# Side-chain swaps in a nanobody against a DUF4102 protein

A lysine on one of the target's β-strands stood out in this site, its long side chain met by both aromatic and polar groups of a nanobody (VHH). The target was a DUF4102 domain-containing protein from Orbaceae, possibly just one domain of it. All structures and binding outcomes here were computed, not measured.

Target: MARKTHPLTDTQIKAAKPRDKDYSLFDGGGMYLLVKSNNSKIWRFKYTRPYAKKGALISFGSYPEVSLQQARKQRDEARGLIKQGVDPQEHKTEQEQRKHDEITITLKR

Starting nanobody: QVQLQESGGGLVQPGGSLRLSCTASESFFFINIMGWYRQISGKERELVARINILTGDTDYSDSVKGRFTITRDNTKNTVYLQMNSLKRGDTAVYYCNADYDDDDGEEEIWGQGTQVTVSS

The two are predicted to dock like this:
Amino acid sequence: MARKTHPLTDTQIKAAKPRDKDYSLFDGGGMYLLVKSNNSKIWRFKYTRPYAKKGALISFGSYPEVSLQQARKQRDEARGLIKQGVDPQEHKTEQEQRKHDEITITLKR
Amino acid sequence: QVQLQESGGGLVQPGGSLRLSCTASESFFFINIMGWYRQISGKERELVARINILTGDTDYSDSVKGRFTITRDNTKNTVYLQMNSLKRGDTAVYYCNADYDDDDGEEEIWGQGTQVTVSS
Repeated sequence: MARKTHPLTDTQIKAAKPRDKDYSLFDGGGMYLLVKSNNSKIWRFKYTRPYAKKGALISFGSYPEVSLQQARKQRDEARGLIKQGVDPQEHKTEQEQRKHDEITITLKR
Repeated sequence: QVQLQESGGGLVQPGGSLRLSCTASESFFFINIMGWYRQISGKERELVARINILTGDTDYSDSVKGRFTITRDNTKNTVYLQMNSLKRGDTAVYYCNADYDDDDGEEEIWGQGTQVTVSS
């Protein structure tokens, strides 16, 4: 299977400096790092929603708080969910709601 | 499957201008970078210009800087190459190229090519 985008390295990410305009460093598999002109570096992931047949975009957080390895783990988990017919954005929202509900239930005493 | 359709090639005199168009068969949402490569007869395919579809950031080979301009129209799923001050050395087949990348993997897409001939 031919790969058209070379995977990122930590060296490339550390060397990435802001430019006058935003630019992207692509890791493949739908994931890229958006380097903003203010030097914010944001992990982005593009995918097709399993049931809606429509493109979606989610963020895995900012570099360096989210490392390359952590972003790749999130991408691989999201890709696994998609193959099971589960929308990663909906799955994440449901988990966040469950944690919130659990905290709320615990505090109601 | 995304497909690319080029148009706008032809015969032009030295010093003249042409505008190439490349239209994707679907939305640019999964396209990272689009661009133009050319193959001069007897040589390897070489980069001419490319544009980051998300940000608009552009990159040009040295041989075309100041003469060629790549632009995008995301509403028409189309990129353009404005080619000014054409020289005989610009004669080539020009190929549109896209880096398509989604959750299922990445793939490089090529158009069929369009001939540009700069001749008196």

Numbering is sequential along each chain. Every swap was in the nanobody, and each variant was compared with its parent, the best design up to that point.

## 1. T55H

T55, in CDR2, lay against target D22 and Y23 and hydrogen-bonded to the D22 backbone. With histidine there, the nanobody was predicted to bind more tightly, and this variant became the parent. H55 kept those contacts and added packing and a hydrogen bond to target S24, probably because its polar ring reached farther along the strand.

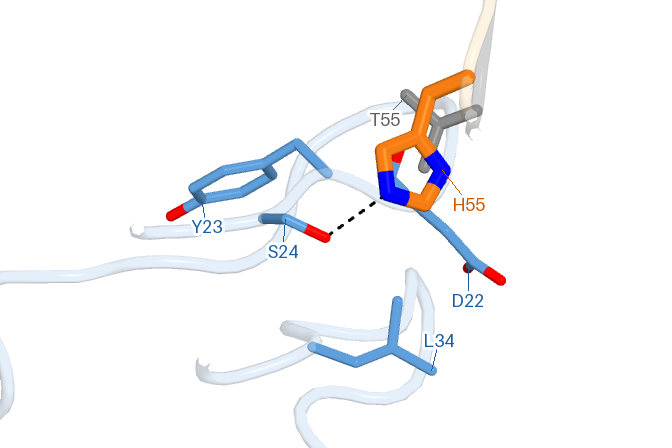
T55H beside target D22, Y23, S24 and L34, with the old side chain gray, the new one orange and target residues blue. Each close-up shows one of several predicted models, with close polar atoms joined by dashes; the text follows the consensus of the predictions, so the two can differ.

## 2. F30G + E108D

F30, in CDR1, rested on target K46, Y47, T48 and G55, while E108, in CDR3, touched target R3. The calculation strongly disfavored the pair, and no reliable binding pose emerged. Glycine removed an entire aromatic ring, a plausible cause, but the shorter acid at 108 may also have contributed.

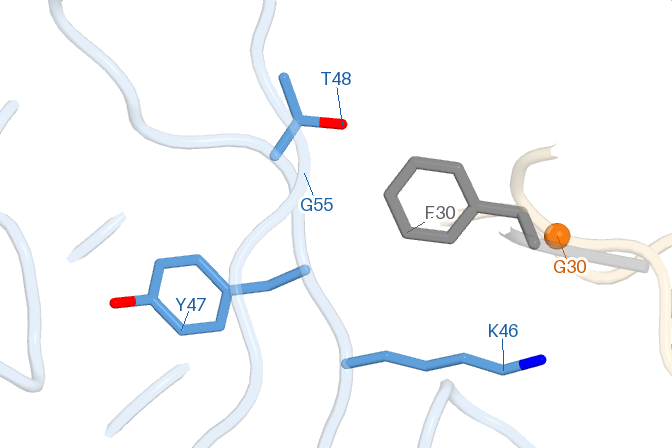
F30G overlaid on the parent's pose, with target K46, Y47, T48 and G55.

## 3. R50K

R50, in CDR2, had no consistent contact with the target. Lysine left predicted binding essentially unchanged, so the parent stayed. K50 found no lasting partner either, as suited an exchange of positive side chains outside the contact surface.

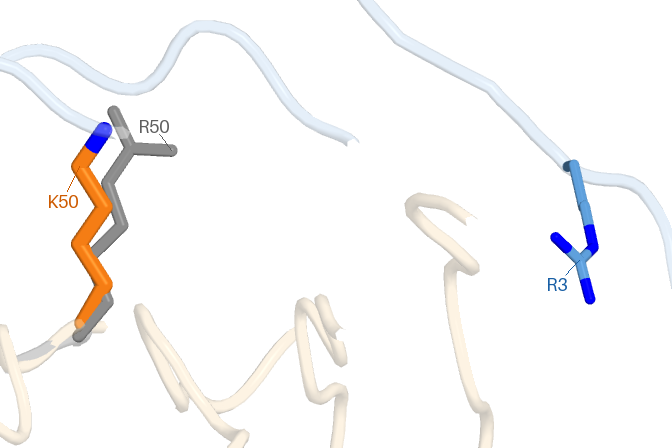
R50K near target R3.

## 4. D103I

D103, in CDR3, sat against target F45, Y47 and I82. It hydrogen-bonded to the target's T48 backbone and, through its own backbone, to target R79. The calculation favored isoleucine, which was carried forward.

I103 packed against target F45, R79 and I82 and kept the backbone bond, while neighboring D104 gained a salt bridge to R79. Burying a carboxylate among nonpolar groups costs it water, so a hydrocarbon probably fitted better. The gain came despite lost contacts with target Y47 and T48 and some lost CDR1 packing.

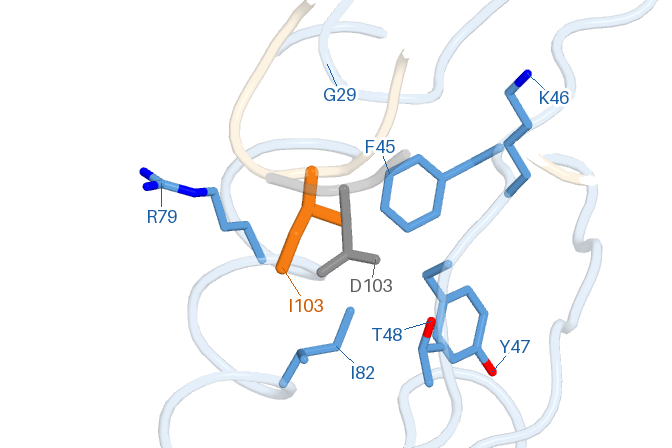
D103I among target F45, Y47, T48, R79 and I82.

## 5. N52H

N52, in CDR2, only grazed target F26. Histidine made no appreciable difference to predicted binding and was not kept. Its contact with F26 was just as faint. The salt bridge from nanobody D104 to target R79 disappeared, suggesting that this bridge was not decisive.

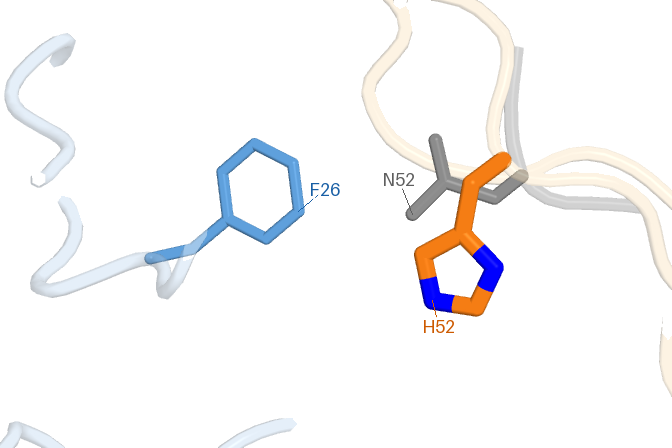
N52H beside target F26.

## 6. F30L

In this parent, the ring of F30 covered target K46, Y47 and T48. The leucine variant was predicted to bind far more weakly and had no dependable pose. Because this swap stood alone, it showed that being hydrophobic was not enough here. The strand probably needed the broad, flat face of a ring.

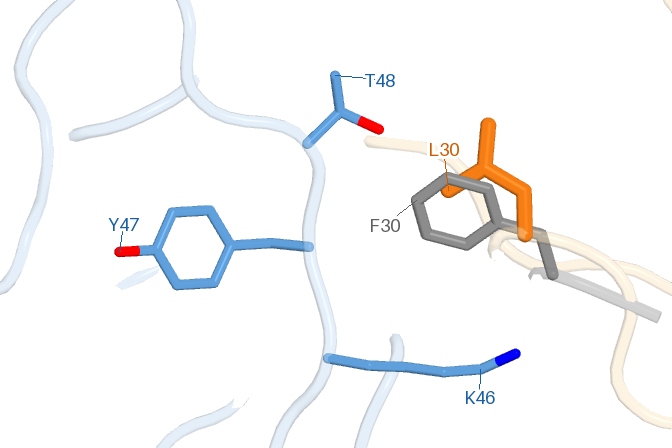
F30L with target K46, Y47 and T48.

## 7. F29K + L54Y

F29, in CDR1, lay on target K46, G55 and A56, and L54, in CDR2, leaned on target Y32. Together the swaps were heavily disfavored by the calculation, which could not place the nanobody with confidence. Lysine may have been repelled by target K46, or tyrosine may have crowded Y32; the variant could not separate these possibilities.

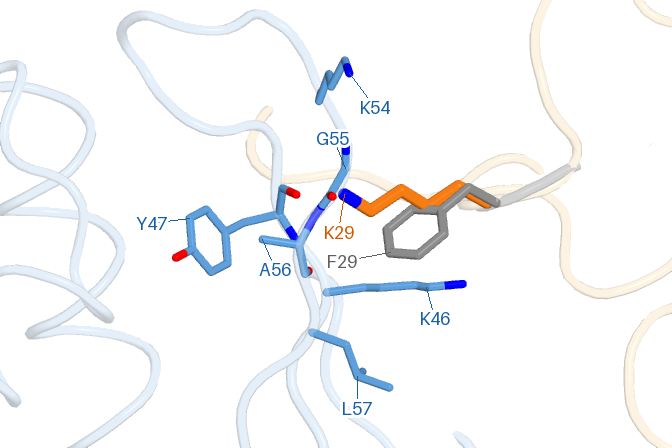
F29K superimposed on the parent's pose, with target K46, Y47, G55, A56 and L57.

## 8. F29Y + R50K

F29 again started against target K46, G55 and A56, with R50 lacking a regular partner. This variant was predicted to bind more weakly. Y29 hydrogen-bonded to the target's A56 backbone but no longer packed on that residue, and nanobody E106 shifted its bonding from target T5 to K4. Since R50K had been neutral in an earlier parent, tyrosine was the likelier cause, its hydroxyl perhaps displacing the ring.

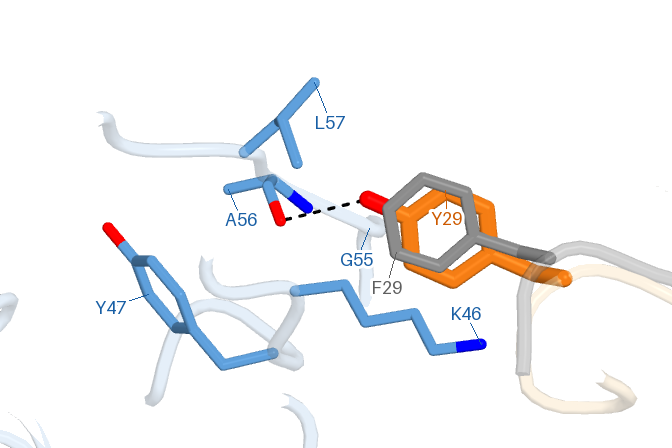
F29Y beside target K46, Y47, G55, A56 and L57.

## 9. F30Y + H55I

F30 lay across target K46 to T48. H55 contacted target D22 to S24, hydrogen-bonding to both D22 and S24. Predicted binding became much weaker, with no trustworthy pose. Isoleucine could not make histidine's side-chain hydrogen bonds, and tyrosine brought a hydroxyl to a close-fitting position, so either or both could have been responsible.

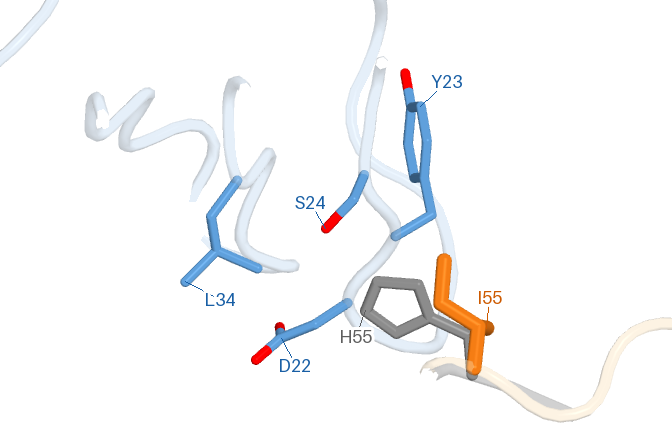
H55I laid onto the parent's pose, with target D22, Y23, S24 and L34.

## 10. H55S

H55 spanned target D22, Y23 and S24, combining packing with hydrogen bonds. The calculation disfavored serine. S55 touched only Y23 and lost the hydrogen bonds, apparently being polar enough but too short. New contacts elsewhere, from nanobody L54 to target F26 and from D57 to target R19, did not compensate.

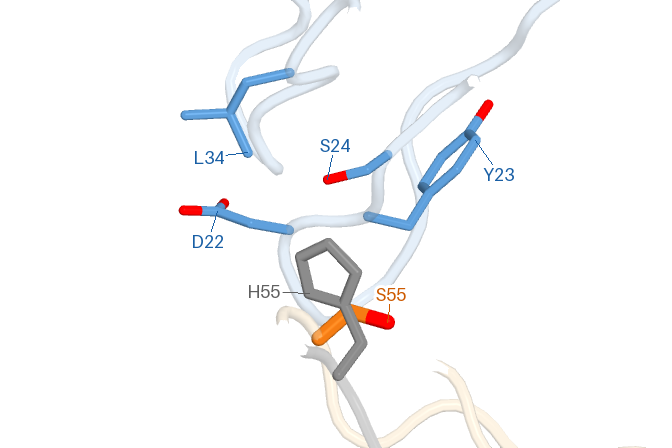
H55S next to target D22, Y23, S24 and L34.

## 11. E106P + E108W

Both CDR3 glutamates met the target's N-terminal segment. E106 touched K4 and T5 and hydrogen-bonded to T5, while E108 lay against R3 and bonded to its backbone. The variant was predicted to bind much more tightly and became the parent.

P106 packed against target K4 and T5, and W108 against R3 and K4. Nanobody N32 and D99 gained hydrogen bonds to T5, and D99 also met K4. Proline may have stiffened the loop, and tryptophan offered a broad surface for basic side chains, but this variant alone could not divide the credit.

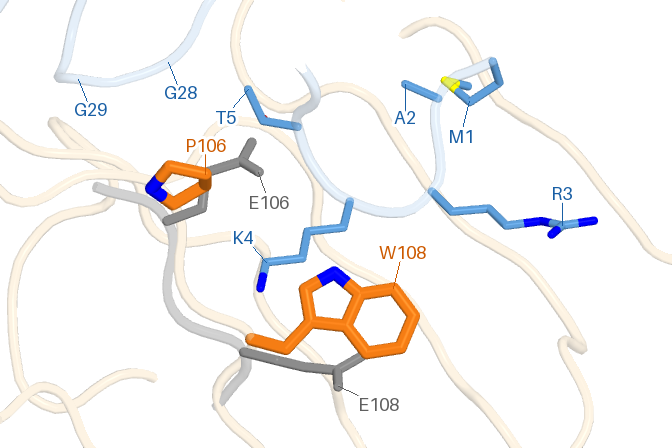
E106P + E108W with the target's M1 to T5 segment, G28 and G29.

## 12. I31Y

I31, in CDR1, just brushed target K46. With tyrosine, the nanobody was predicted to bind more weakly. Y31 made no closer contact, and the backbone of nanobody F29 lost a hydrogen bond to K46. The larger side chain may have disturbed the loop's shape.

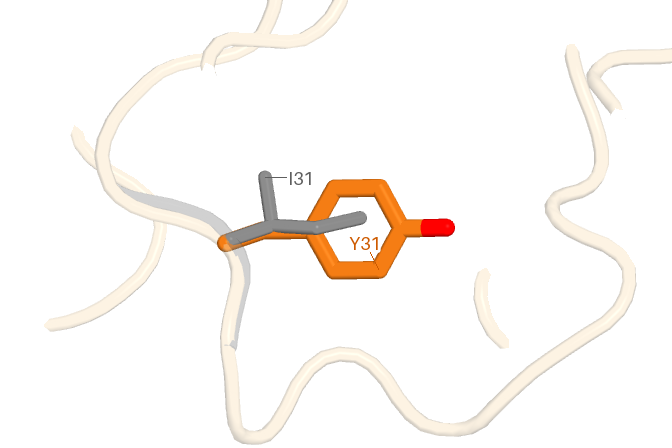
I31Y, with no target residue near enough to be drawn.

## 13. W108E

W108 rested against target R3 and K4. Restoring glutamate left predicted binding about level, and the parent kept its tryptophan. E108 scarcely reached K4, and P106 lost its packing there too. The ring's contacts thus seemed dispensable, pointing to E106P as the main source of the gain in variant 11.

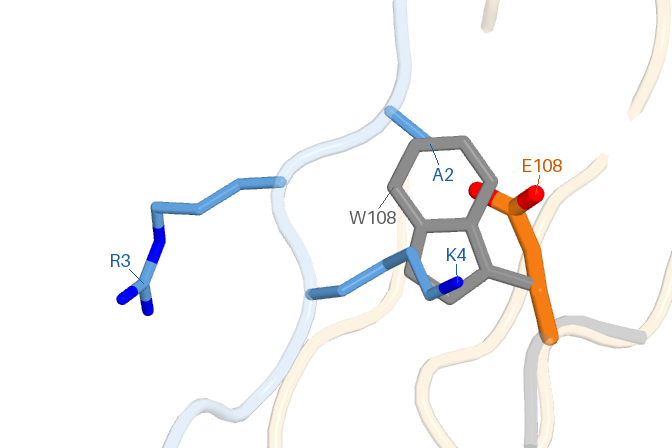
W108E near target A2, R3 and K4.

## 14. R50N + D102Y

R50 now touched target M1 and R3, close to the latter's positive charge. D102, in CDR3, shared a backbone-to-backbone hydrogen bond with target G30. The calculation disfavored this combination by a wide margin and found no convincing pose. Any relief of charge repulsion was evidently insufficient. Tyrosine might have distorted CDR3, or asparagine lost useful packing, but neither was tested alone.

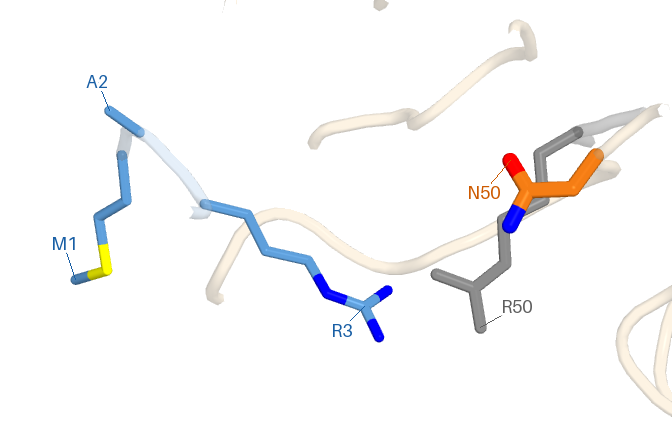
R50N with target M1, A2 and R3.

## 15. F30Y + I103V

F30 covered target K46 to T48, and I103 nestled against target F45, R79, I82 and K83. Weaker binding was predicted for the pair. Y30 exchanged packing on T48 for hydrogen bonds. V103 kept its backbone bond to R79 but packed only against F45, and nanobody D104 lost a salt bridge to K83. Valine probably underfilled the space beside the target's helix, although tyrosine may have shared the cost.

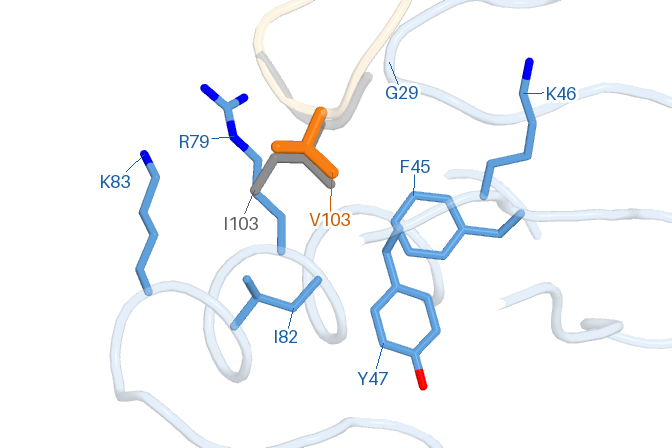
I103V among target F45, Y47, R79, I82 and K83.

## 16. P106N

P106 sat against target K4 and T5. Asparagine was disfavored by the calculation, even though it kept that packing and hydrogen-bonded to T5, as glutamate once had. Nanobody N32 lost its bond to T5, and D99 its contact with K4. Proline's value therefore seemed to lie in shaping the loop so that other residues could engage.

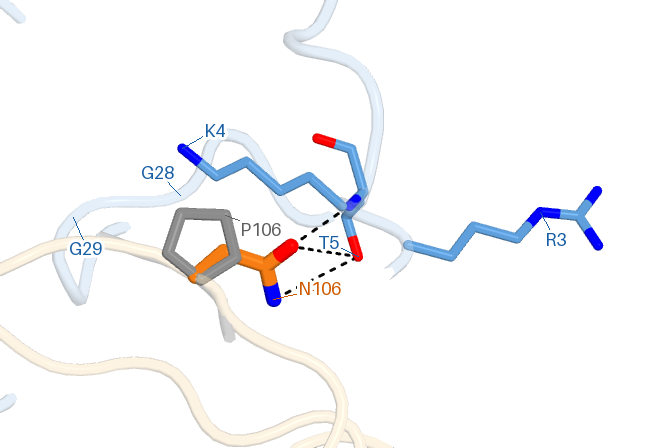
P106N near target R3, K4, T5, G28 and G29.

## 17. H55L

H55 lay along target D22 to S24, with hydrogen bonds at both ends. The leucine variant was predicted to bind more weakly. L55 touched target D22, Y23 and L34 but lost S24 and the hydrogen bonds. Taken with threonine and serine, this suggested that the position needed both reach and polarity.

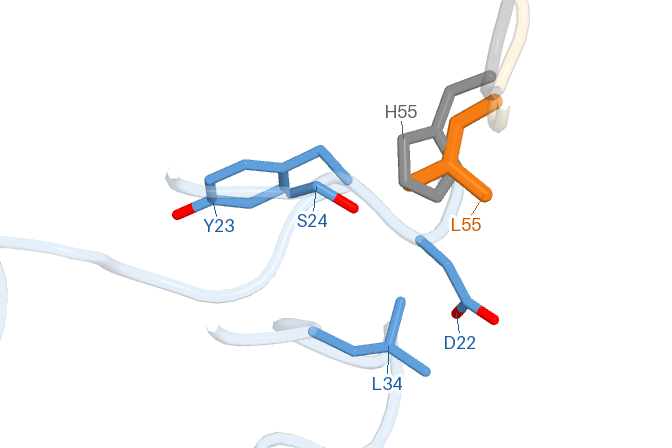
H55L beside target D22, Y23, S24 and L34.

## 18. I33V

I33, in CDR1, no longer made persistent contact with the target. The calculation was indifferent to valine, and the parent was retained. V33 also stayed clear of the target, and a new contact between nanobody Y37 and target A2 brought no evident benefit.

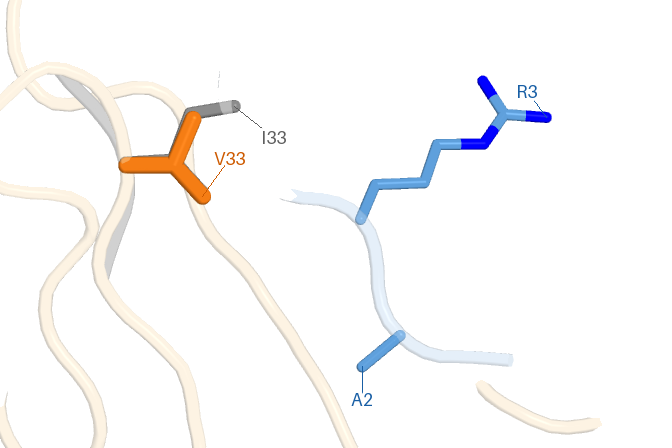
I33V with target A2 and R3.

## The resulting design

The best design was variant 11, carrying T55H + D103I + E106P + E108W. It was predicted to bind far more tightly than the starting nanobody, with a confidently modelled interface.

Final nanobody: QVQLQESGGGLVQPGGSLRLSCTASESFFFINIMGWYRQISGKERELVARINILHGDTDYSDSVKGRFTITRDNTKNTVYLQMNSLKRGDTAVYYCNADYDDIDGPEWIWGQGTQVTVSS

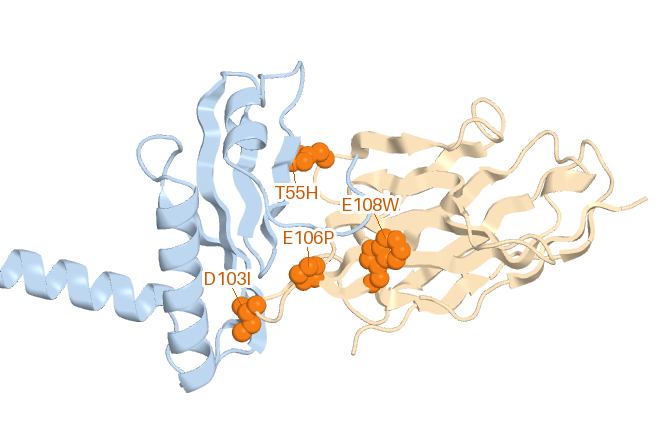
The whole final complex, with the target pale blue, the nanobody pale orange and the side chains that differ from the start as orange spheres.

## What the predictions favored

In CDR1, the predictions favored phenylalanines at 29 and 30, lying over target K46 and its neighbors. The evidence was firmest at 30, where even leucine was very costly. In CDR2, they favored histidine at 55, long and polar enough to bond with target D22 and S24.

In CDR3, they favored isoleucine over aspartate at 103, filling the space between target F45 and the helix bearing I82, and proline at 106 beside target K4 and T5. Nanobody N32 and D99 also held T5, and D101 and D102 bonded to the backbone at target G29 and G30, though none of these was tested alone. The swaps tried singly at 33, 50, 52 and 108 mattered little.

The calculations argued against removing either CDR1 ring, enlarging 31 to tyrosine, and placing a small or purely hydrophobic side chain at 55. They also gave no support to trading a close fit for extra hydrogen bonds: the variants that gained such bonds at 29, 30 or 106 were all predicted to bind more weakly.